The binder covers a patch of the UPF0235 protein H0W35_04040, from an Actinomycetes bacterium, where strands bearing arginine and lysine meet loops dotted with proline.

Target sequence: MEGPSTRLRLRVSPGAPRSEIVGSHGEAWKVRVAAAPESGKANRAVADLLAATFEIPRARITIVNGKTSRDKTVVVEGLTSEVAGERLSVPAGAR

The starting design is a helical minibinder of 63 residues: MTKEELKELLYRIADDYYDLAFGENGNYSAEDYYYYKTYMFMFFVLMGGKPENFYDYLEALDQ

Structure prediction before any mutation:
């Protein structure tokens, strides 16, 4: 059985004081992550931030492009593009 | 202003200058990149970073 999936383009700023969804950035979503700039830590922090935002297990989140770039592409399993967009558009303080 | 609020402000200013330096028109702004580095330096030191380690830290962020 094939479940829903969605593909997200992200602009990721590493080394932030806290992880957060900033908002839209062109055709991508701007996020900041509170991870040291060491290899792999920013990518894990992105997955953790999205997992918390979407309320899904981190295992559903795969960075498929841009692992060493601020411009990343992520596939999220178990979520439609509509729901992903709704969750990313909600300011943290509004919830 | 608390120390944590200052860290957040400095990072946000730096991050905004990074986006300006690498703008959507494909233009690189060395001036905006210079401001990015300046504010990141302040942020890095405020986090407890030692000045002599800054460029290694910055290189890791910008890879």
């Amino acid at each position: 059985m094939e479940g829903p999936s969605t593909r997200l383009r992200l602009r990721v700023s590493p080394g932030a004081p806290r992880s957060e969804i900033v908002g839209s950035h062109g055709e991508a979503w701007k996020v900041r992550v509170a991870a040291a700039p060491e290899s792999g830590k920013a990518n894990r922090a992105v997955a953790d931030l999205l997992a918390a935002t979407f309320e899904i297990p981190r295992a559903r989140i795969t960075i498929v492009n841009g692992k060493t770039s601020r411009d990343k592409t992520v596939v999220v399993e178990g979520l439609t593009s509509e729901v992903a967009g709704e969750r990313l558009s909600v300011p943290a303080g509004a919830r | 202003m608390t120390k944590e609020e200052l860290k957040e402000l400095l990072y946000r200013i730096a991050d905004d200058y990074y986006d300006l330096a690498f703008g959507e028109n494909g233009n690189y702004s060395a001036e905006d990149y210079y401001y990015y580095k300046t504010y990141m330096f302040m942020f890095f030191v405020l986090m407890g970073g030692k000045p002599e380690n800054f460029y290694d830290y910055l290189e890791a962020l910008d890879q």

All structures and binding effects here are computed, and none has been tested at the bench. Each variant mutates the best binder so far, called the parent, and replaces it only if predicted to bind better.

## Position 18

The first variant puts aspartate in place of the binder's Tyr18, which rests against target Arg70 from helix 1. This is predicted to render the binder far less potent. No reliable pose emerges, but the result suggests that an opposite charge near arginine cannot replace the ring's broad surface.

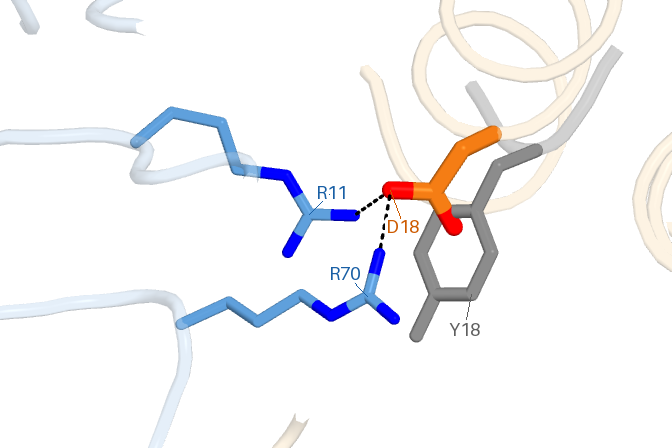
Aspartate (orange) in place of Tyr18 (gray), with target Arg11 and Arg70 (blue). These views use one predicted model apiece and draw its polar contacts as dashes; some don't hold up in repeat predictions, and the text doesn't count them.

## Positions 16, 57 and 60

Proline goes in place of Asp16 in helix 1, which grazes target Arg32, and isoleucines in place of Tyr57 and Ala60 in helix 3, both touching target Pro37. The resulting binder is expected to grip less firmly than the parent. Its placement is uncertain. Proline may disrupt the helix, though no single mutation can be blamed.

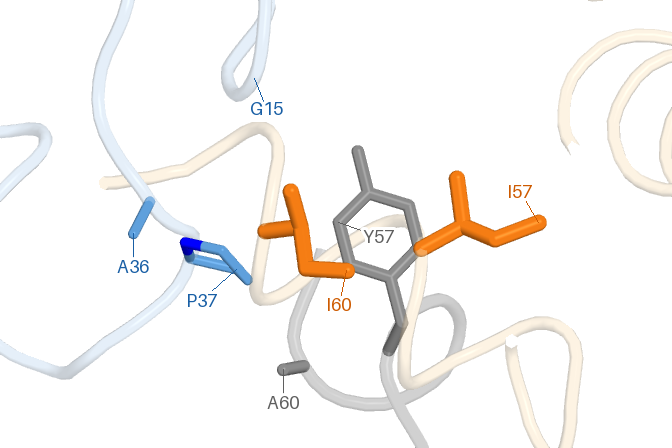
Isoleucines in place of Tyr57 and Ala60, overlaid on the parent's pose, with target Gly15, Ala36 and Pro37.

## Position 43

Tyrosine goes in place of Phe43, a helix 2 residue lying against target Pro17. Following this mutation, the target is predicted to be bound better. The ring keeps its contact and adds a hydrogen bond to the backbone of target Gly15, so the new hydroxyl likely explains the gain. Tyr43 is carried forward.

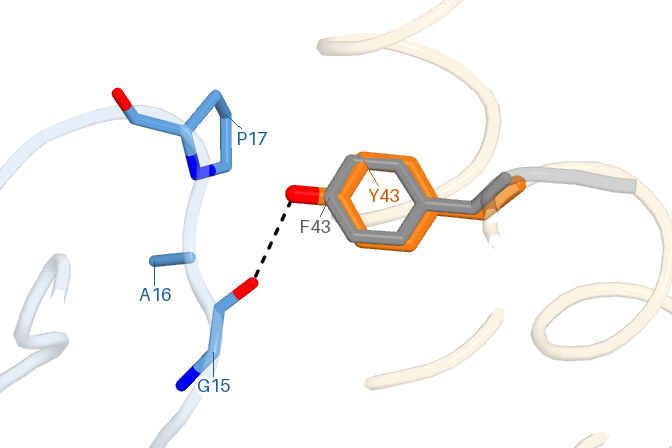
Tyrosine in place of Phe43, with target Gly15, Ala16 and Pro17.

## Position 61

Next comes tyrosine in place of Leu61, which meets target Pro14 and Pro37 from helix 3. In modeled binding, this variant is far inferior to the parent. Tyrosine touches both prolines, but binder Asp62 loses its salt bridge to target Arg70. Perhaps the larger ring displaces the end of the helix.

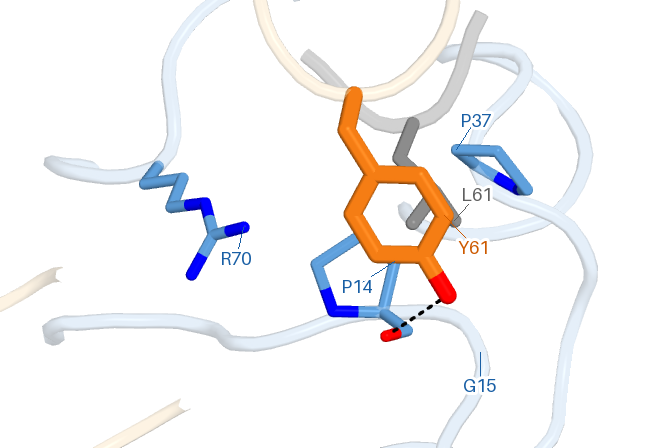
Tyrosine in place of Leu61, with target Pro14, Gly15, Pro37 and Arg70.

## Position 19

Asp19 in helix 1 forms salt bridges with target Arg11 and Lys30 and touches target His25. With glutamine in its place, predicted binding is sharply reduced. The model finds no convincing arrangement, plausibly because a neutral amide cannot sustain either salt bridge.

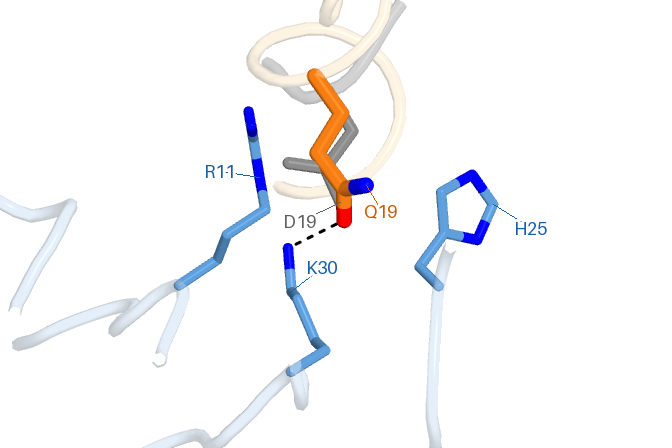
Glutamine in place of Asp19, with target Arg11, His25 and Lys30.

## Positions 15, 36 and 62

This variant has valine in place of Asp15, phenylalanine in place of Tyr36 and serine in place of Asp62. Asp15 in helix 1 bonds with target Ser13, Lys30, Arg32 and Arg70, while Tyr36 in helix 2 and Asp62 in the tail both engage that same Arg70. The result is a large loss of predicted affinity, with no dependable pose. Removing so many polar partners together is the likely cause.

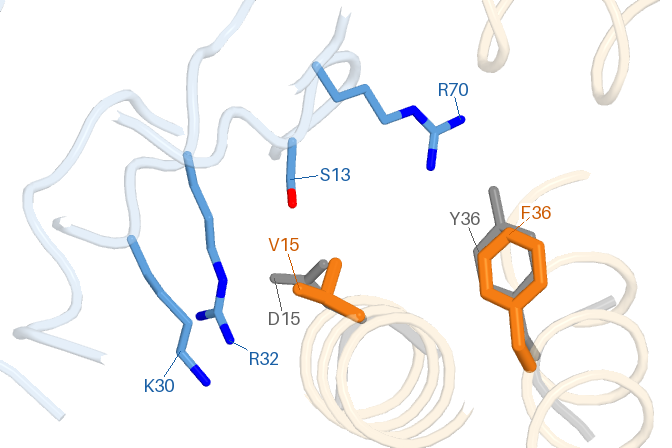
Valine in place of Asp15 and phenylalanine in place of Tyr36, with target Ser13, Lys30, Arg32 and Arg70.

## Positions 16, 36 and 43

Glycine goes in place of Asp16, now paired with target Arg32, and arginines in place of Tyr36 and Tyr43, which hydrogen-bond to target Arg70 and Gly15 respectively. Together they are predicted to leave the binder much less potent. The pose is unresolved, but charge repulsion and a loosened helix could both contribute.

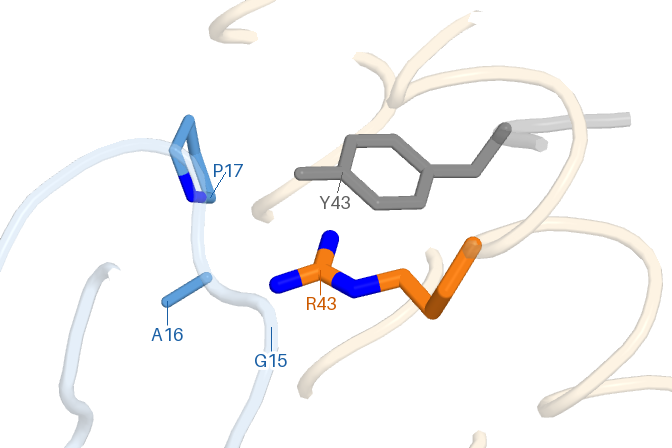
Arginine in place of Tyr43, overlaid on the parent's pose, with target Gly15, Ala16 and Pro17.

## Position 23

Proline goes in place of Gly23, a loop residue with no lasting target contact. This yields a binder expected to grip more firmly. Proline also stays off the target, but neighboring Phe22 gains a backbone hydrogen bond to target Arg11. A stiffer loop may be the benefit, and Pro23 is kept.

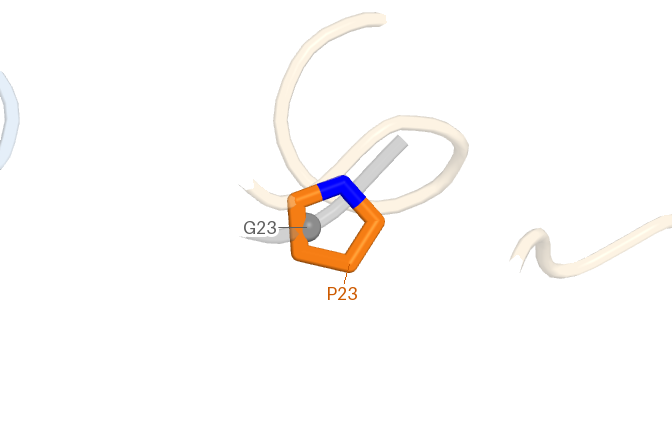
Proline in place of Gly23, with no target residue near enough to draw.

## Position 11

Histidine goes in place of Tyr11 in helix 1. The tyrosine hydrogen-bonds to the backbone of target Ser13 and Pro14 and nestles against target Gly15, Ala16, Pro17 and Arg32. After this change, the target is predicted to be bound far worse. Histidine retains only the Pro14 bond and the Ala16 and Pro17 contacts, and binder Asp15 stops packing against target Arg32. The smaller ring probably cannot span the site.

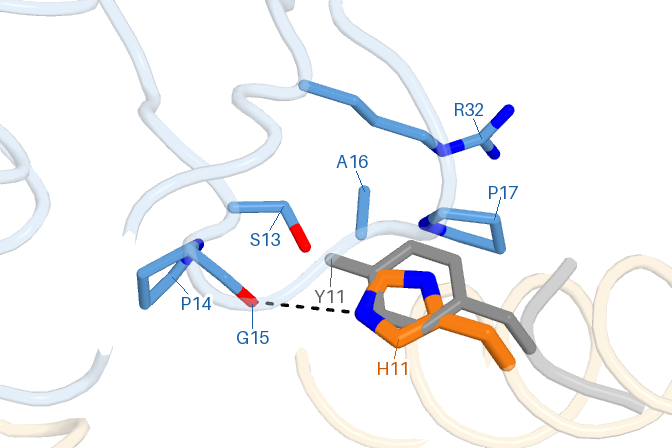
Histidine in place of Tyr11, with target Ser13 through Pro17 and Arg32.

## Position 15

Glutamine goes in place of Asp15, which in this parent hydrogen-bonds to target Ser13 and pairs with target Lys30 and Arg32. This makes the binder far inferior in computed binding, with no trustworthy pose. Lost charge, extra length or both could be responsible.

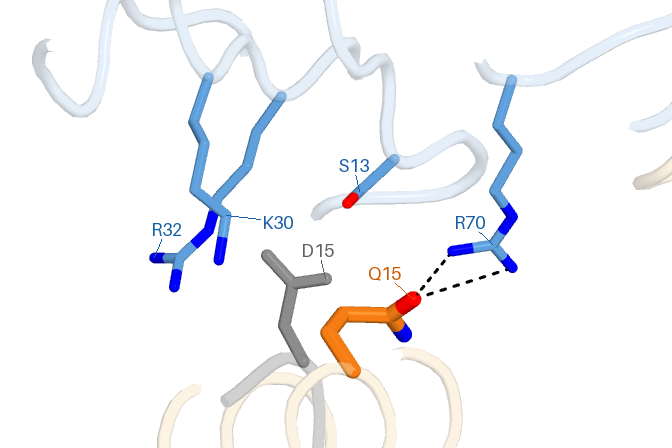
Glutamine in place of Asp15, with target Ser13, Lys30, Arg32 and Arg70.

## An amide at position 11

With asparagine in place of Tyr11, the ring lying along target Ser13 through Pro17, binding is expected to fall steeply. The binder has no clear placement. Asparagine can form hydrogen bonds but is probably too short to reach the same backbone.

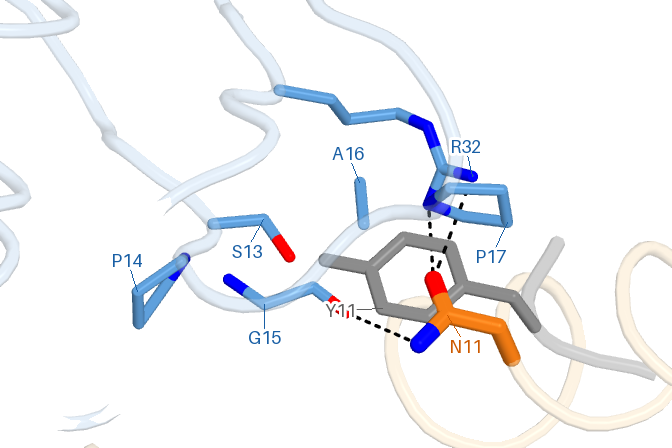
Asparagine in place of Tyr11, with target Ser13 through Pro17 and Arg32.

## An acid at position 11

Aspartate goes in place of Tyr11, whose contacts include the positively charged target Arg32. Predicted affinity suffers a large loss, and the pose is uncertain. A complementary charge apparently cannot make up for tyrosine's reach and packing.

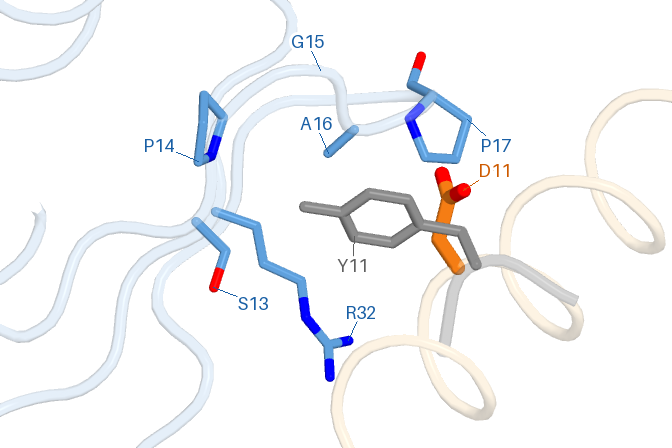
Aspartate in place of Tyr11, overlaid on the parent's pose, with target Ser13 through Pro17 and Arg32.

## Position 22

Aspartate goes in place of the loop's Phe22, which has a backbone hydrogen bond to target Arg11. The modeled binder is about as potent as the parent, which stays. That bond disappears, as does the one from binder Tyr36 to target Arg70, and binder Glu24 nears the like-charged target Asp71. These contacts do not explain the unchanged outcome.

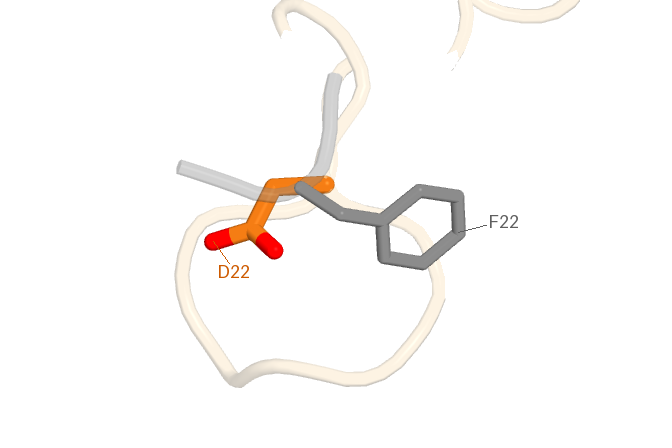
Aspartate in place of Phe22, with no target residue close enough to show.

## Positions 18, 36 and 43

Aspartates go in place of Tyr18 and Tyr36, both partners of target Arg70, and threonine in place of Tyr43, which meets target Gly15 and Pro17. This binder is predicted to grip far less firmly, and it finds no definite pose. Losing three rings likely strips away packing, though the position 18 mutation was already very costly alone.

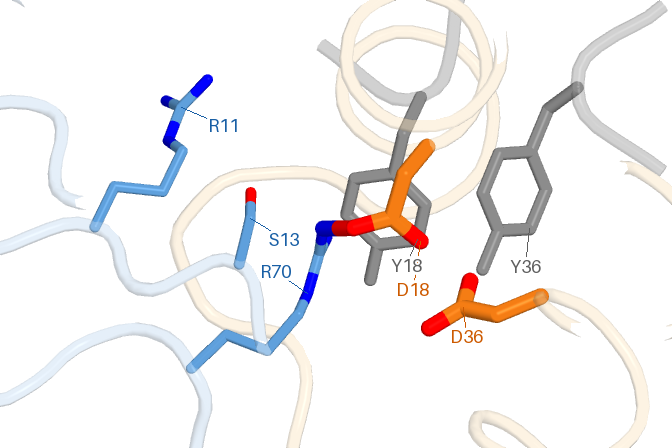
Aspartates in place of Tyr18 and Tyr36, with target Arg11, Ser13 and Arg70.

## Position 8

Phenylalanine goes in place of Glu8 in helix 1, which touches target Pro17 and forms a salt bridge with target Arg18. The target is expected to be bound about as well as by the parent. The ring lies against both residues, so packing may offset the lost charge pair. Glu8 stays.

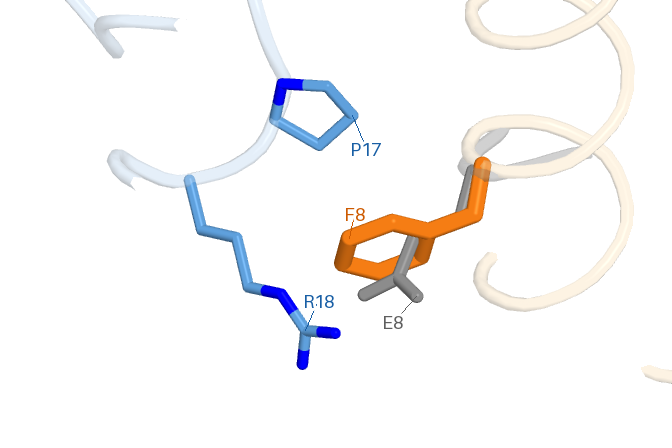
Phenylalanine in place of Glu8, with target Pro17 and Arg18.

## Back to position 15

Asparagine goes in place of Asp15, the partner of target Ser13, Lys30 and Arg32. Its predicted binding is far inferior to the parent's, with no reliable pose. Because asparagine nearly matches aspartate in size, this points to charge as the important feature.

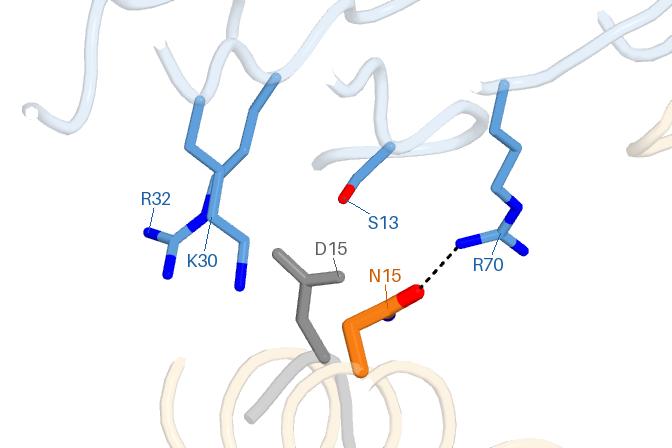
Asparagine in place of Asp15, with target Ser13, Lys30, Arg32 and Arg70.

## Position 24

The binder's loop residue Glu24 forms a salt bridge with target Arg9. With glutamine in its place, modeled binding is enhanced. Glutamine gives up the bridge and settles against target His25, suggesting that a neutral side chain packing there suits this loop better. Gln24 joins the parent.

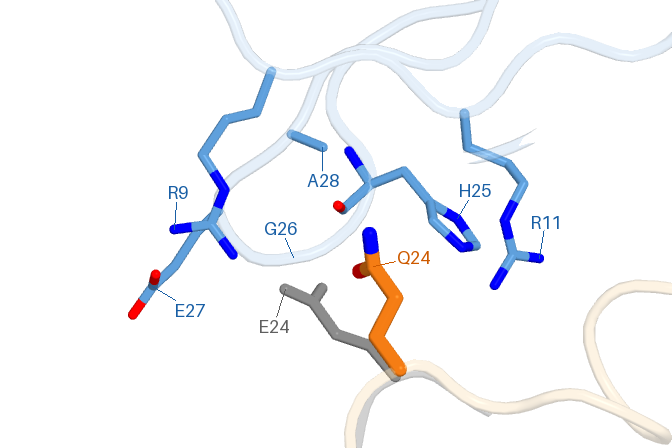
Glutamine in place of Glu24, with target Arg9, Arg11 and His25 through Ala28.

## Positions 22, 24 and 62

This variant has tyrosine in place of Phe22, leucine in place of Gln24 and serine in place of Asp62. The old residues respectively bond to target Arg11, touch target His25, and brush target Thr68 and Arg70. The outcome is a gain in predicted affinity, and all three are kept. Tyr22 and Leu24 preserve their predecessors' contacts, Ser62 makes no lasting one, and binder Asp16 loses its salt bridge to target Arg32. The contacts do not explain the gain, and no single mutation can claim it.

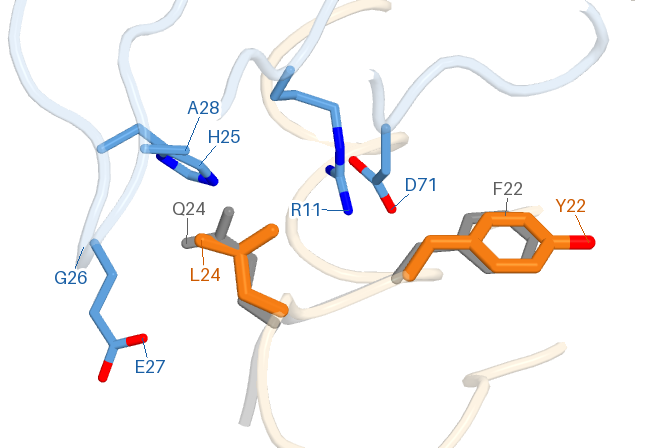
Leucine in place of Gln24 and tyrosine in place of Phe22, with target Arg11, His25 through Ala28 and Asp71.

## What this target wants

The best design overall has this sequence: MTKEELKELLYRIADDYYDLAYPLNGNYSAEDYYYYKTYMFMYFVLMGGKPENFYDYLEALSQ

It differs from the start by Tyr22, Pro23, Leu24, Tyr43 and Ser62, and is predicted to bind far better, through a confidently modeled interface.

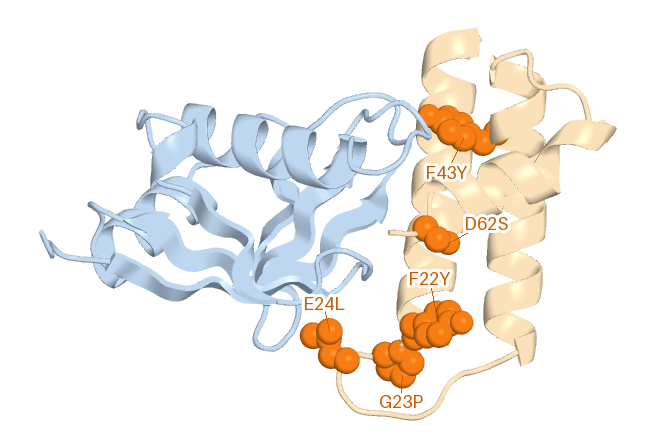
The final complex, with the target pale blue, the binder pale orange and side chains that differ from the start as orange spheres.

The predictions favor a first helix that combines acids with aromatic rings. Binder Asp15 faces target Lys30, Arg32 and Arg70, while binder Asp19 pairs with target Arg11 and Lys30, and both appear to need their charge. The binder's Tyr11 reaches the backbone of target Ser13 and Pro14, and its Tyr18 lies against target Arg70.

Around that core, the models prefer tyrosine at binder position 43 to bond with the target's loop backbone, leucine at 61 against target Pro14, proline at 23, and a neutral side chain at 24 beside target His25. Positions 8 and 22 appear more forgiving.

The predictions argue against amides at binder positions 15 and 19, smaller polar residues at 11, and a bulky tyrosine at 61. Even on this positively charged surface, they disfavor trading Tyr11 or Tyr18 for an acid.